Mutating a minibinder against a DUF123 protein

The target is a DUF123 domain-containing protein from Chlorobiaceae, and the sequence here may be just one domain of it. Its binding site spans two helical stretches and the loops beside them.

Target sequence: MQIRCFGNGSRQGTYILFIHLSKESSLNFGNFLGGKKIPLEPGFYLYIGSALNKKPSSMPLARRLVRHASRSNGKPAHEAREYMIRFFQKHQLATADLHPPANKKLHWHIDYLLDCPYARITTAFVIRSPLRLETAVSDLAASLDETCIIARKLGARDTRSGTHLLGIRDLDSCLEKLEHAIPLLCRNNRIPSSPTQ

Starting minibinder: SGADQALIARTGKQFDDFIVEGKKVFPPAEFKQFEKDVKFSKRLSLDRLRSAVKSGSPLALRKAKAFAAINLRLHQNLIEQQKEELRKQ

The site lies within target residues D139 to C148 and E176 to R190, which the 89-residue binder meets with its second and third helices. All structures and binding outcomes here are computed, not measured. Each design adds one mutation to the best design so far, called the reference, and is compared with it.

The first design makes H75N in the binder's third helix, where histidine rests against target L184. Would this hurt the binder's grip?

Result: Yes, predicted binding is far weaker. Asparagine hardly reaches L184, and binder D37 loses contact with target H180. Thinner packing along this target helix may be the cause.

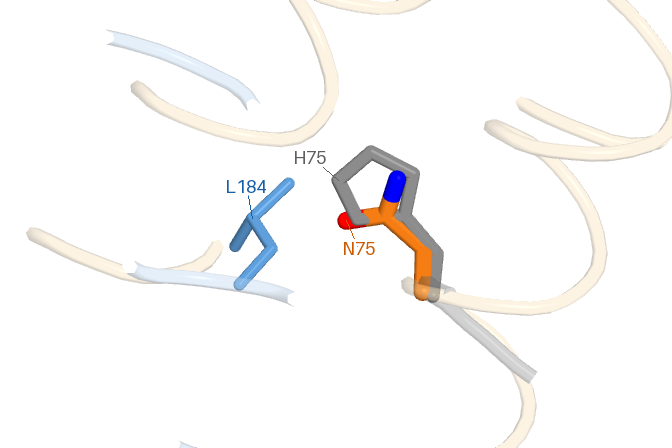
H75N beside target L184, with the old side chain in gray, the new one in orange and target residues in blue. Each close-up shows one of several predicted models, with close polar atoms joined by dashes; the description keeps to bonds found in a majority of the models.

Binder L78, also in the third helix, lies against target R187. Does L78F make the binder less effective?

Result: Yes, it is predicted to be far less effective. The phenylalanine cannot be placed reliably, so its contacts offer no explanation.

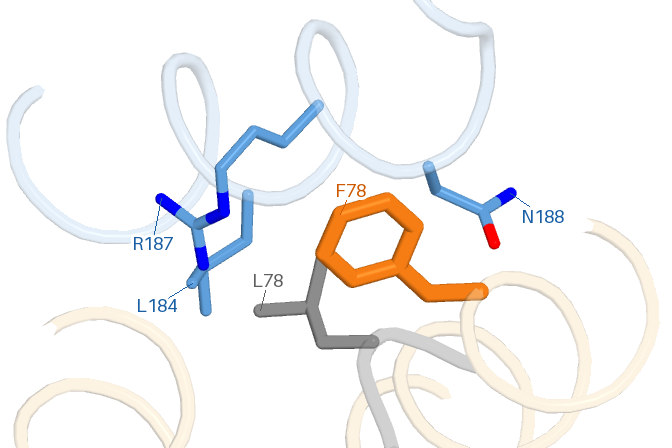
L78F with target L184, R187 and N188.

In the second helix, binder F40 contacts target E176 and H180. Is F40K better, worse or a tie?

Result: Better in predicted binding, and this design becomes the reference. Lysine keeps the H180 contact and forms a salt bridge with E176, although binder D37 parts from H180. Lysine probably suits this spot because its long chain can pack while its positive tip pairs with the acid.

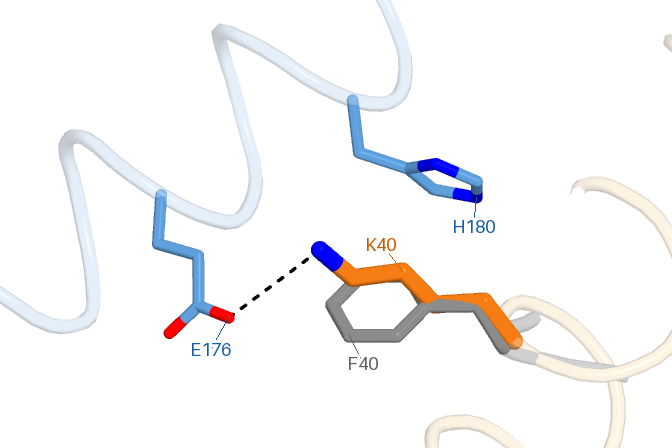
F40K with target E176 and H180.

With K40 in place, H75N again replaces the histidine that meets target L184. Does it improve the fit at the interface?

Result: No, computed binding is about unchanged, and the reference stays. Asparagine again only grazes L184, but the binder's second helix gains contacts: R43 forms a salt bridge with target E176, while S41 and L44 add interactions with target H180. These may offset a loss that was costly in the starting design.

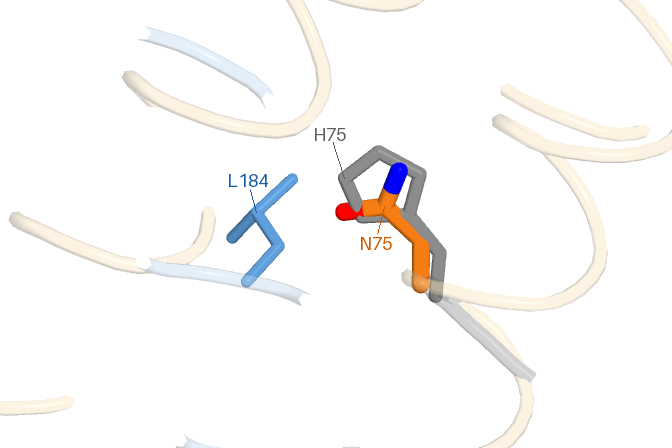
H75N next to target L184.

Binder N77, in the third helix, touches target N188 and hydrogen bonds to it. Would N77M weaken the binder's hold?

Result: Yes, the predicted hold is much weaker. Methionine still touches N188 but loses the hydrogen bond. New contacts appear elsewhere, including binder F67 with target L140, without rescuing the design, which suggests that the polar link matters.

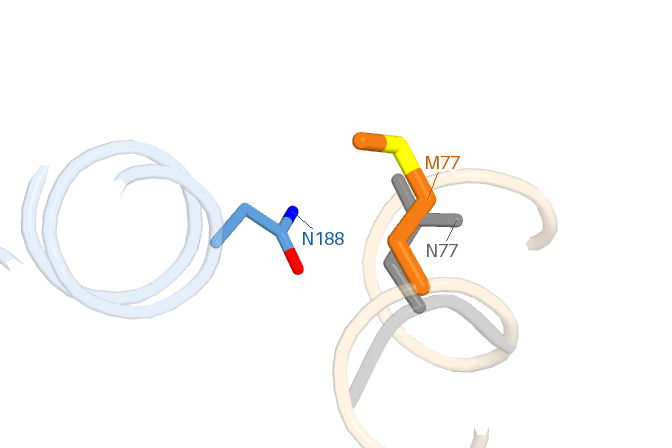
N77M with target N188.

Binder D37 sits in the second helix against target L184. Does D37I leave the binder less effective?

Result: Yes, it is modelled as less effective. Isoleucine keeps the L184 contact and binder L74 gains one with target N188, so the contacts do not explain the decline. One possibility is that a negative charge is useful near target R187.

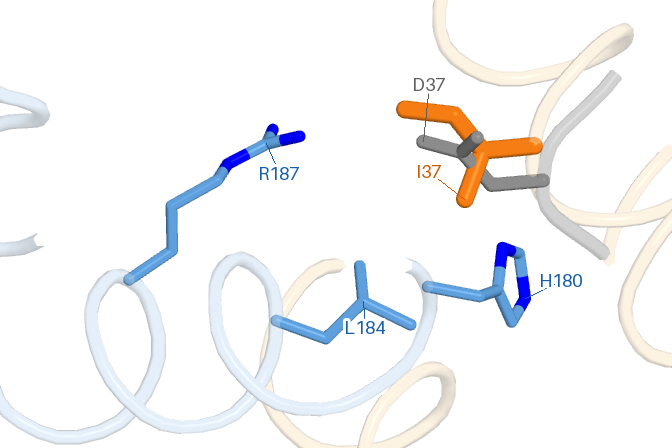
D37I with target H180, L184 and R187.

Binder K40 pairs with target E176 and leans on target H180. Does K40A come out better, worse or tied?

Result: Worse, by a large predicted margin. Alanine has no charge to offer E176 and scarcely reaches H180, and binder Q81 loses a hydrogen bond to the backbone of target R187. Taken with F40K, this suggests that both reach and positive charge count here.

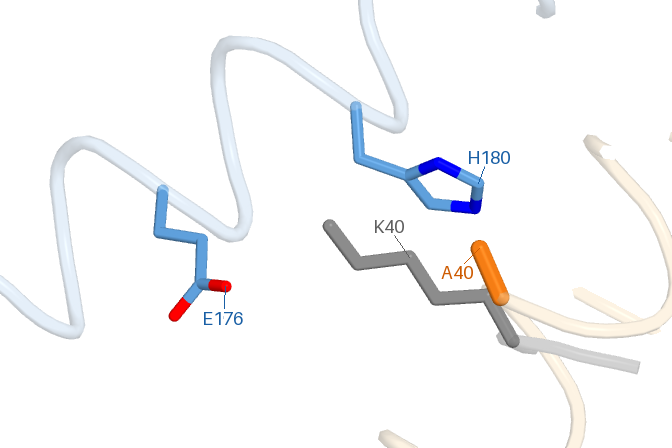
K40A with target E176 and H180.

L78Y puts tyrosine in place of the binder leucine that rests on target R187. Does it make the surfaces more complementary?

Result: No, predicted binding worsens. Tyrosine still meets R187, and binder H75 gains a hydrogen bond to that arginine. However, binder K40 loses its salt bridge and binder N77 lets go of target N188. Both aromatic replacements fare poorly, so a bulky ring here may unsettle the wider interface.

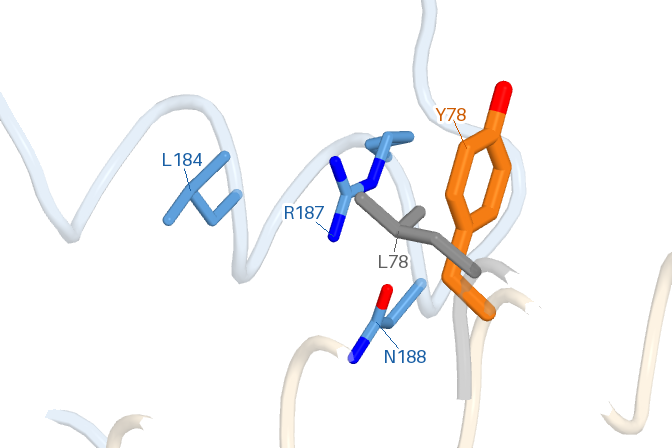
L78Y with target L184, R187 and N188.

Binder R73, in the third helix, only brushes target N188. Would R73N loosen the binder's grip?

Result: No, binding is expected to hold steady, and the reference keeps arginine. Asparagine makes the same faint contact, so this position probably contributes little.

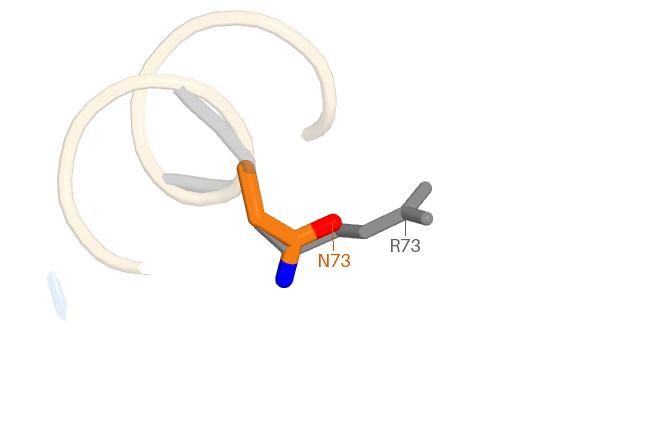
R73N, with no target residue near enough to draw.

Binder I70, in the third helix, nestles against target D139 and L140. Does I70V reduce the binder's effectiveness?

Result: Yes, predicted binding falls sharply. Valine makes no lasting target contact, and binder K63 loses its hydrogen bonds to the backbone of target L144 and T147. Valine is just one carbon smaller, but that extra reach appears to help seat the binder against this helix and its loop.

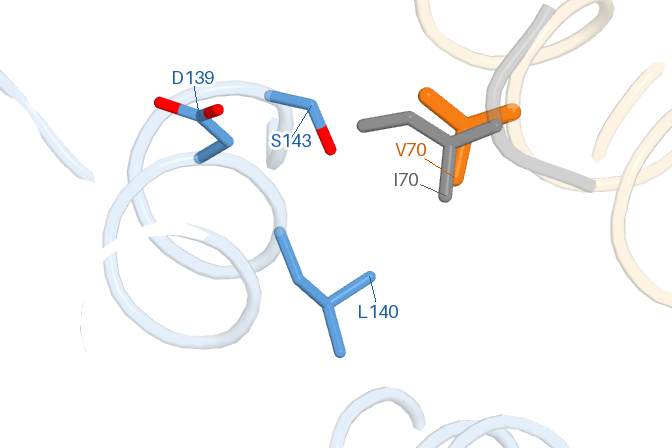
I70V with target D139, L140 and S143.

Next door, binder N71 makes only glancing contact with target H180. Is N71L a gain, a loss or a tie?

Result: A predicted gain, and the reference now carries F40K and N71L. Leucine lightly touches target A181 and L184, while binder L44 gains contact with target H180 and binder L74 with target N188. A nonpolar side chain may suit these nonpolar neighbours and help the helices settle, since its direct contacts seem too light to explain the gain alone.

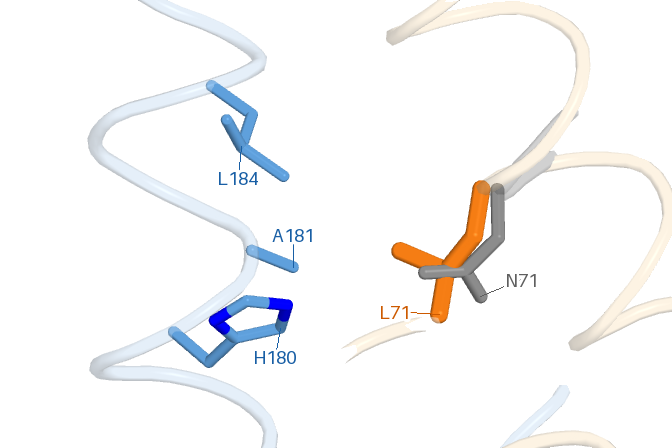
N71L with target H180, A181 and L184.

N77S shortens the binder side chain that hydrogen bonds to target N188. Does it improve the match with the target?

Result: No, modelled binding stays about level, and N77 remains. Serine preserves the hydrogen bond, while binder Q81 shifts its own from the backbone of target N188 to that of N189. The contrast with methionine suggests that position 77 needs hydrogen bonding more than bulk.

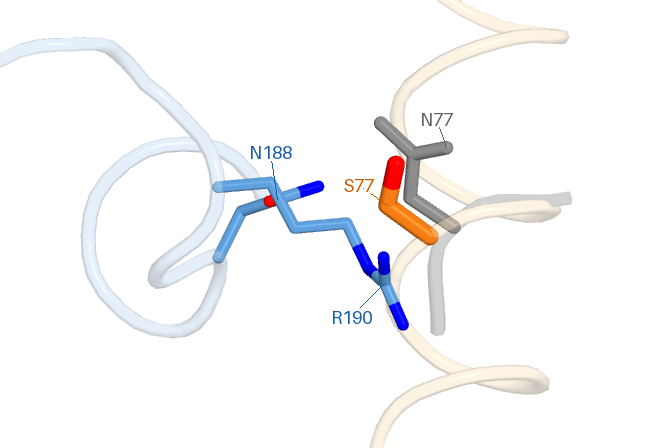
N77S with target N188 and R190.

Binder A66, in the third helix, just reaches target S143. Would A66R cost the binder any grip?

Result: No, predicted binding is about the same, and the mutation is not kept. Arginine forms a salt bridge with target D139 and lies against S143, but binder F67 loses its own S143 contact. The gain may be cancelled by that loss or by the cost of drawing charges away from water.

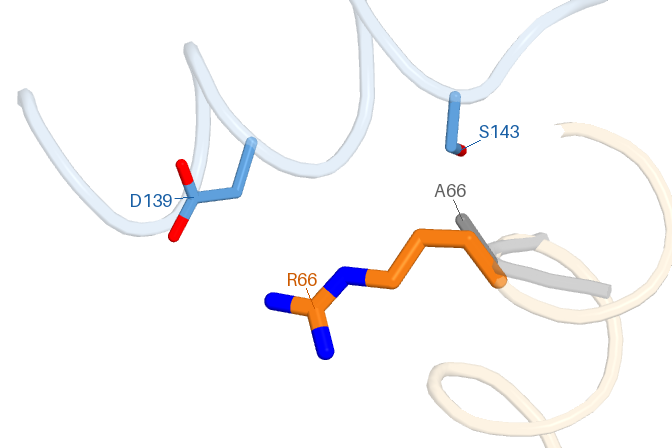
A66R with target D139 and S143.

Its neighbour, binder F67, spans target S143, L144 and K177. Does F67H make for a less effective binder?

Result: No, it is computed to be about equally effective, and F67 stays. Histidine retains only the S143 contact, and binder R48 loses a salt bridge with target D145. The contacts do not explain why these losses cost so little.

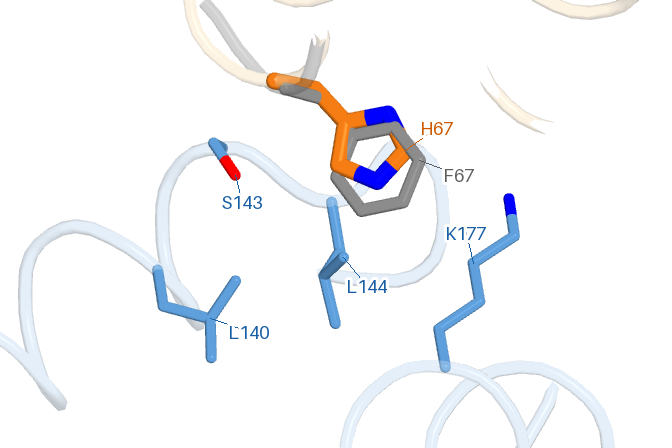
F67H with target L140, S143, L144 and K177.

Binder S41, in the second helix, hydrogen bonds to target H180. Is S41H better, worse or even?

Result: Far worse in the prediction. Histidine gives up that bond and rests on target L184, while binder D37, K40 and L44 lose packing against target L184, E176 and H180, respectively. The larger side chain probably crowds a place where serine lets the helices sit close.

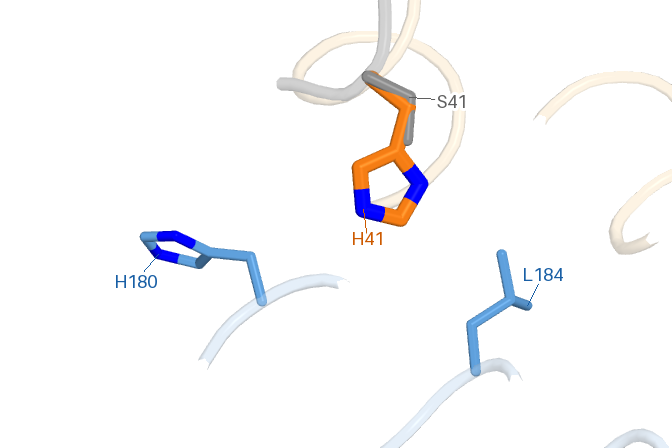
S41H with target H180 and L184.

Near the end of the third helix, binder E85 forms a salt bridge with target R190. Does E85F improve complementarity?

Result: No, predicted binding is essentially unchanged, and E85 stays. Phenylalanine finds no stable partner, and the salt bridge from binder R48 to target D145 also disappears. These charge pairs may be too exposed to water to contribute much.

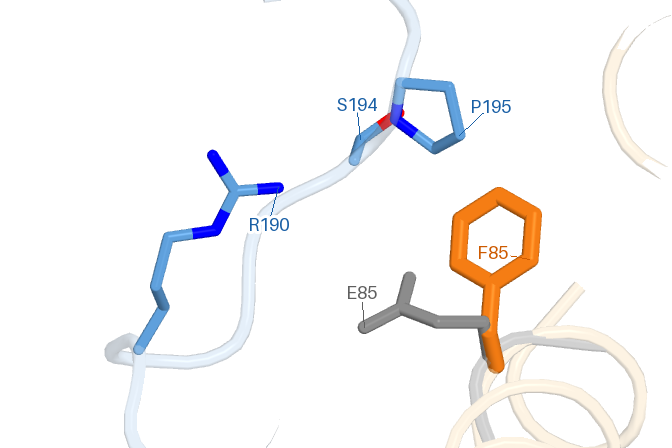
E85F with target R190, S194 and P195.

R73N now goes into the reference containing L71, where binder R73 still only skims target N188. Would it weaken binding in this setting?

Result: No, binding is again expected to hold steady, and the reference is unchanged. Asparagine also skims N188, consistent with a position on the fringe of the interface.

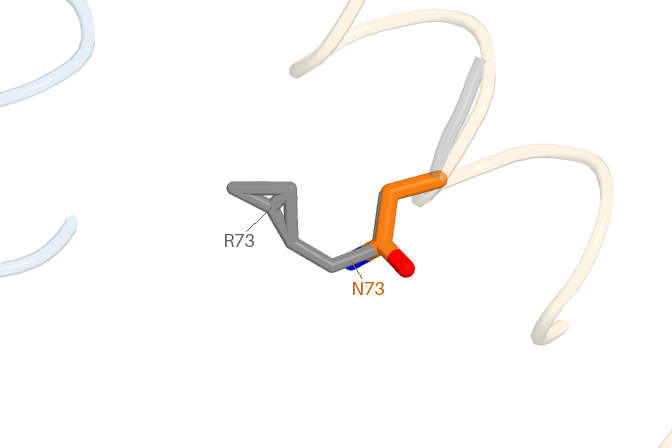
R73N, without any target residue close enough to show.

Binder Q81, in the third helix, lies against target N188 and hydrogen bonds to its backbone. Does Q81M make the binder less effective?

Result: No, it is predicted to be about as effective, and Q81 stays. Methionine loses the hydrogen bond but contacts both target N188 and R190, so broader packing may make up the difference.

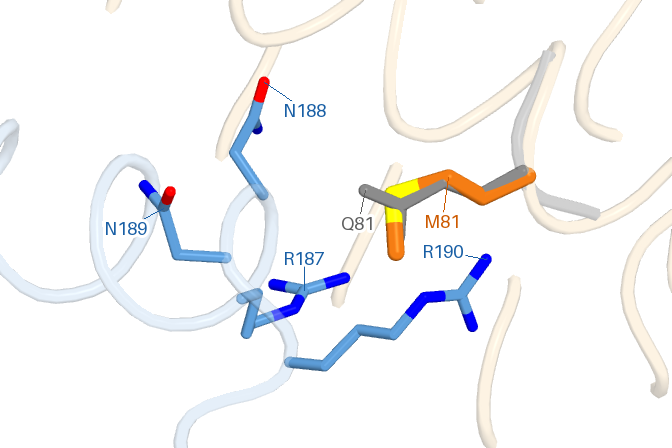
Q81M with target R187, N188, N189 and R190.

The best design overall carries F40K and N71L. It is predicted to bind far better than the starting design, and its interface is modelled with confidence.

Final sequence: SGADQALIARTGKQFDDFIVEGKKVFPPAEFKQFEKDVKKSKRLSLDRLRSAVKSGSPLALRKAKAFAAILLRLHQNLIEQQKEELRKQ

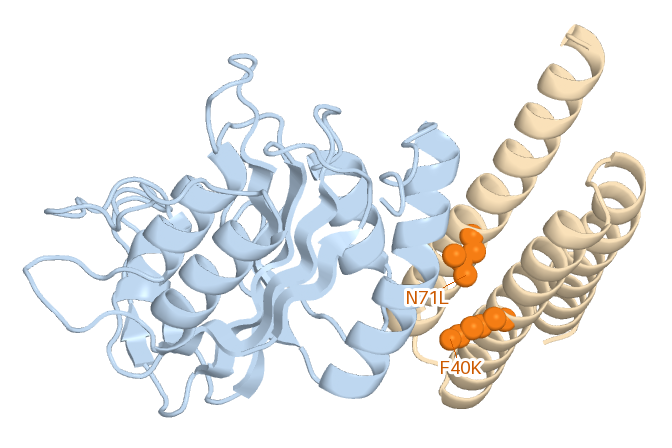
The final complex, with the target in pale blue, the binder in pale orange and the side chains changed by F40K and N71L as orange spheres.

Along the binder's second helix, the predictions favor a long, positive side chain at 40 to meet target E176 and H180, a small hydrogen bonding one at 41 for H180, and aspartate over isoleucine at 37. Along the third, they favor isoleucine at 70 against target L140, leucine at 71 near target A181 and L184, asparagine or serine at 77 to bond with target N188, and leucine at 78 against target R187. Histidine is the safer choice at 75, where the cost of asparagine depends on the rest of the design. Binder L44, R48, K63 and L74 also line the interface, but their preferences are untested.

Binder positions 66, 67, 73, 81 and 85 tolerate the replacements tried, and an extra salt bridge does not guarantee better predicted binding. What the predictions discourage is shortening the side chain at 40 or 70, adding a ring at 41 or 78, and giving up the hydrogen bond at 77.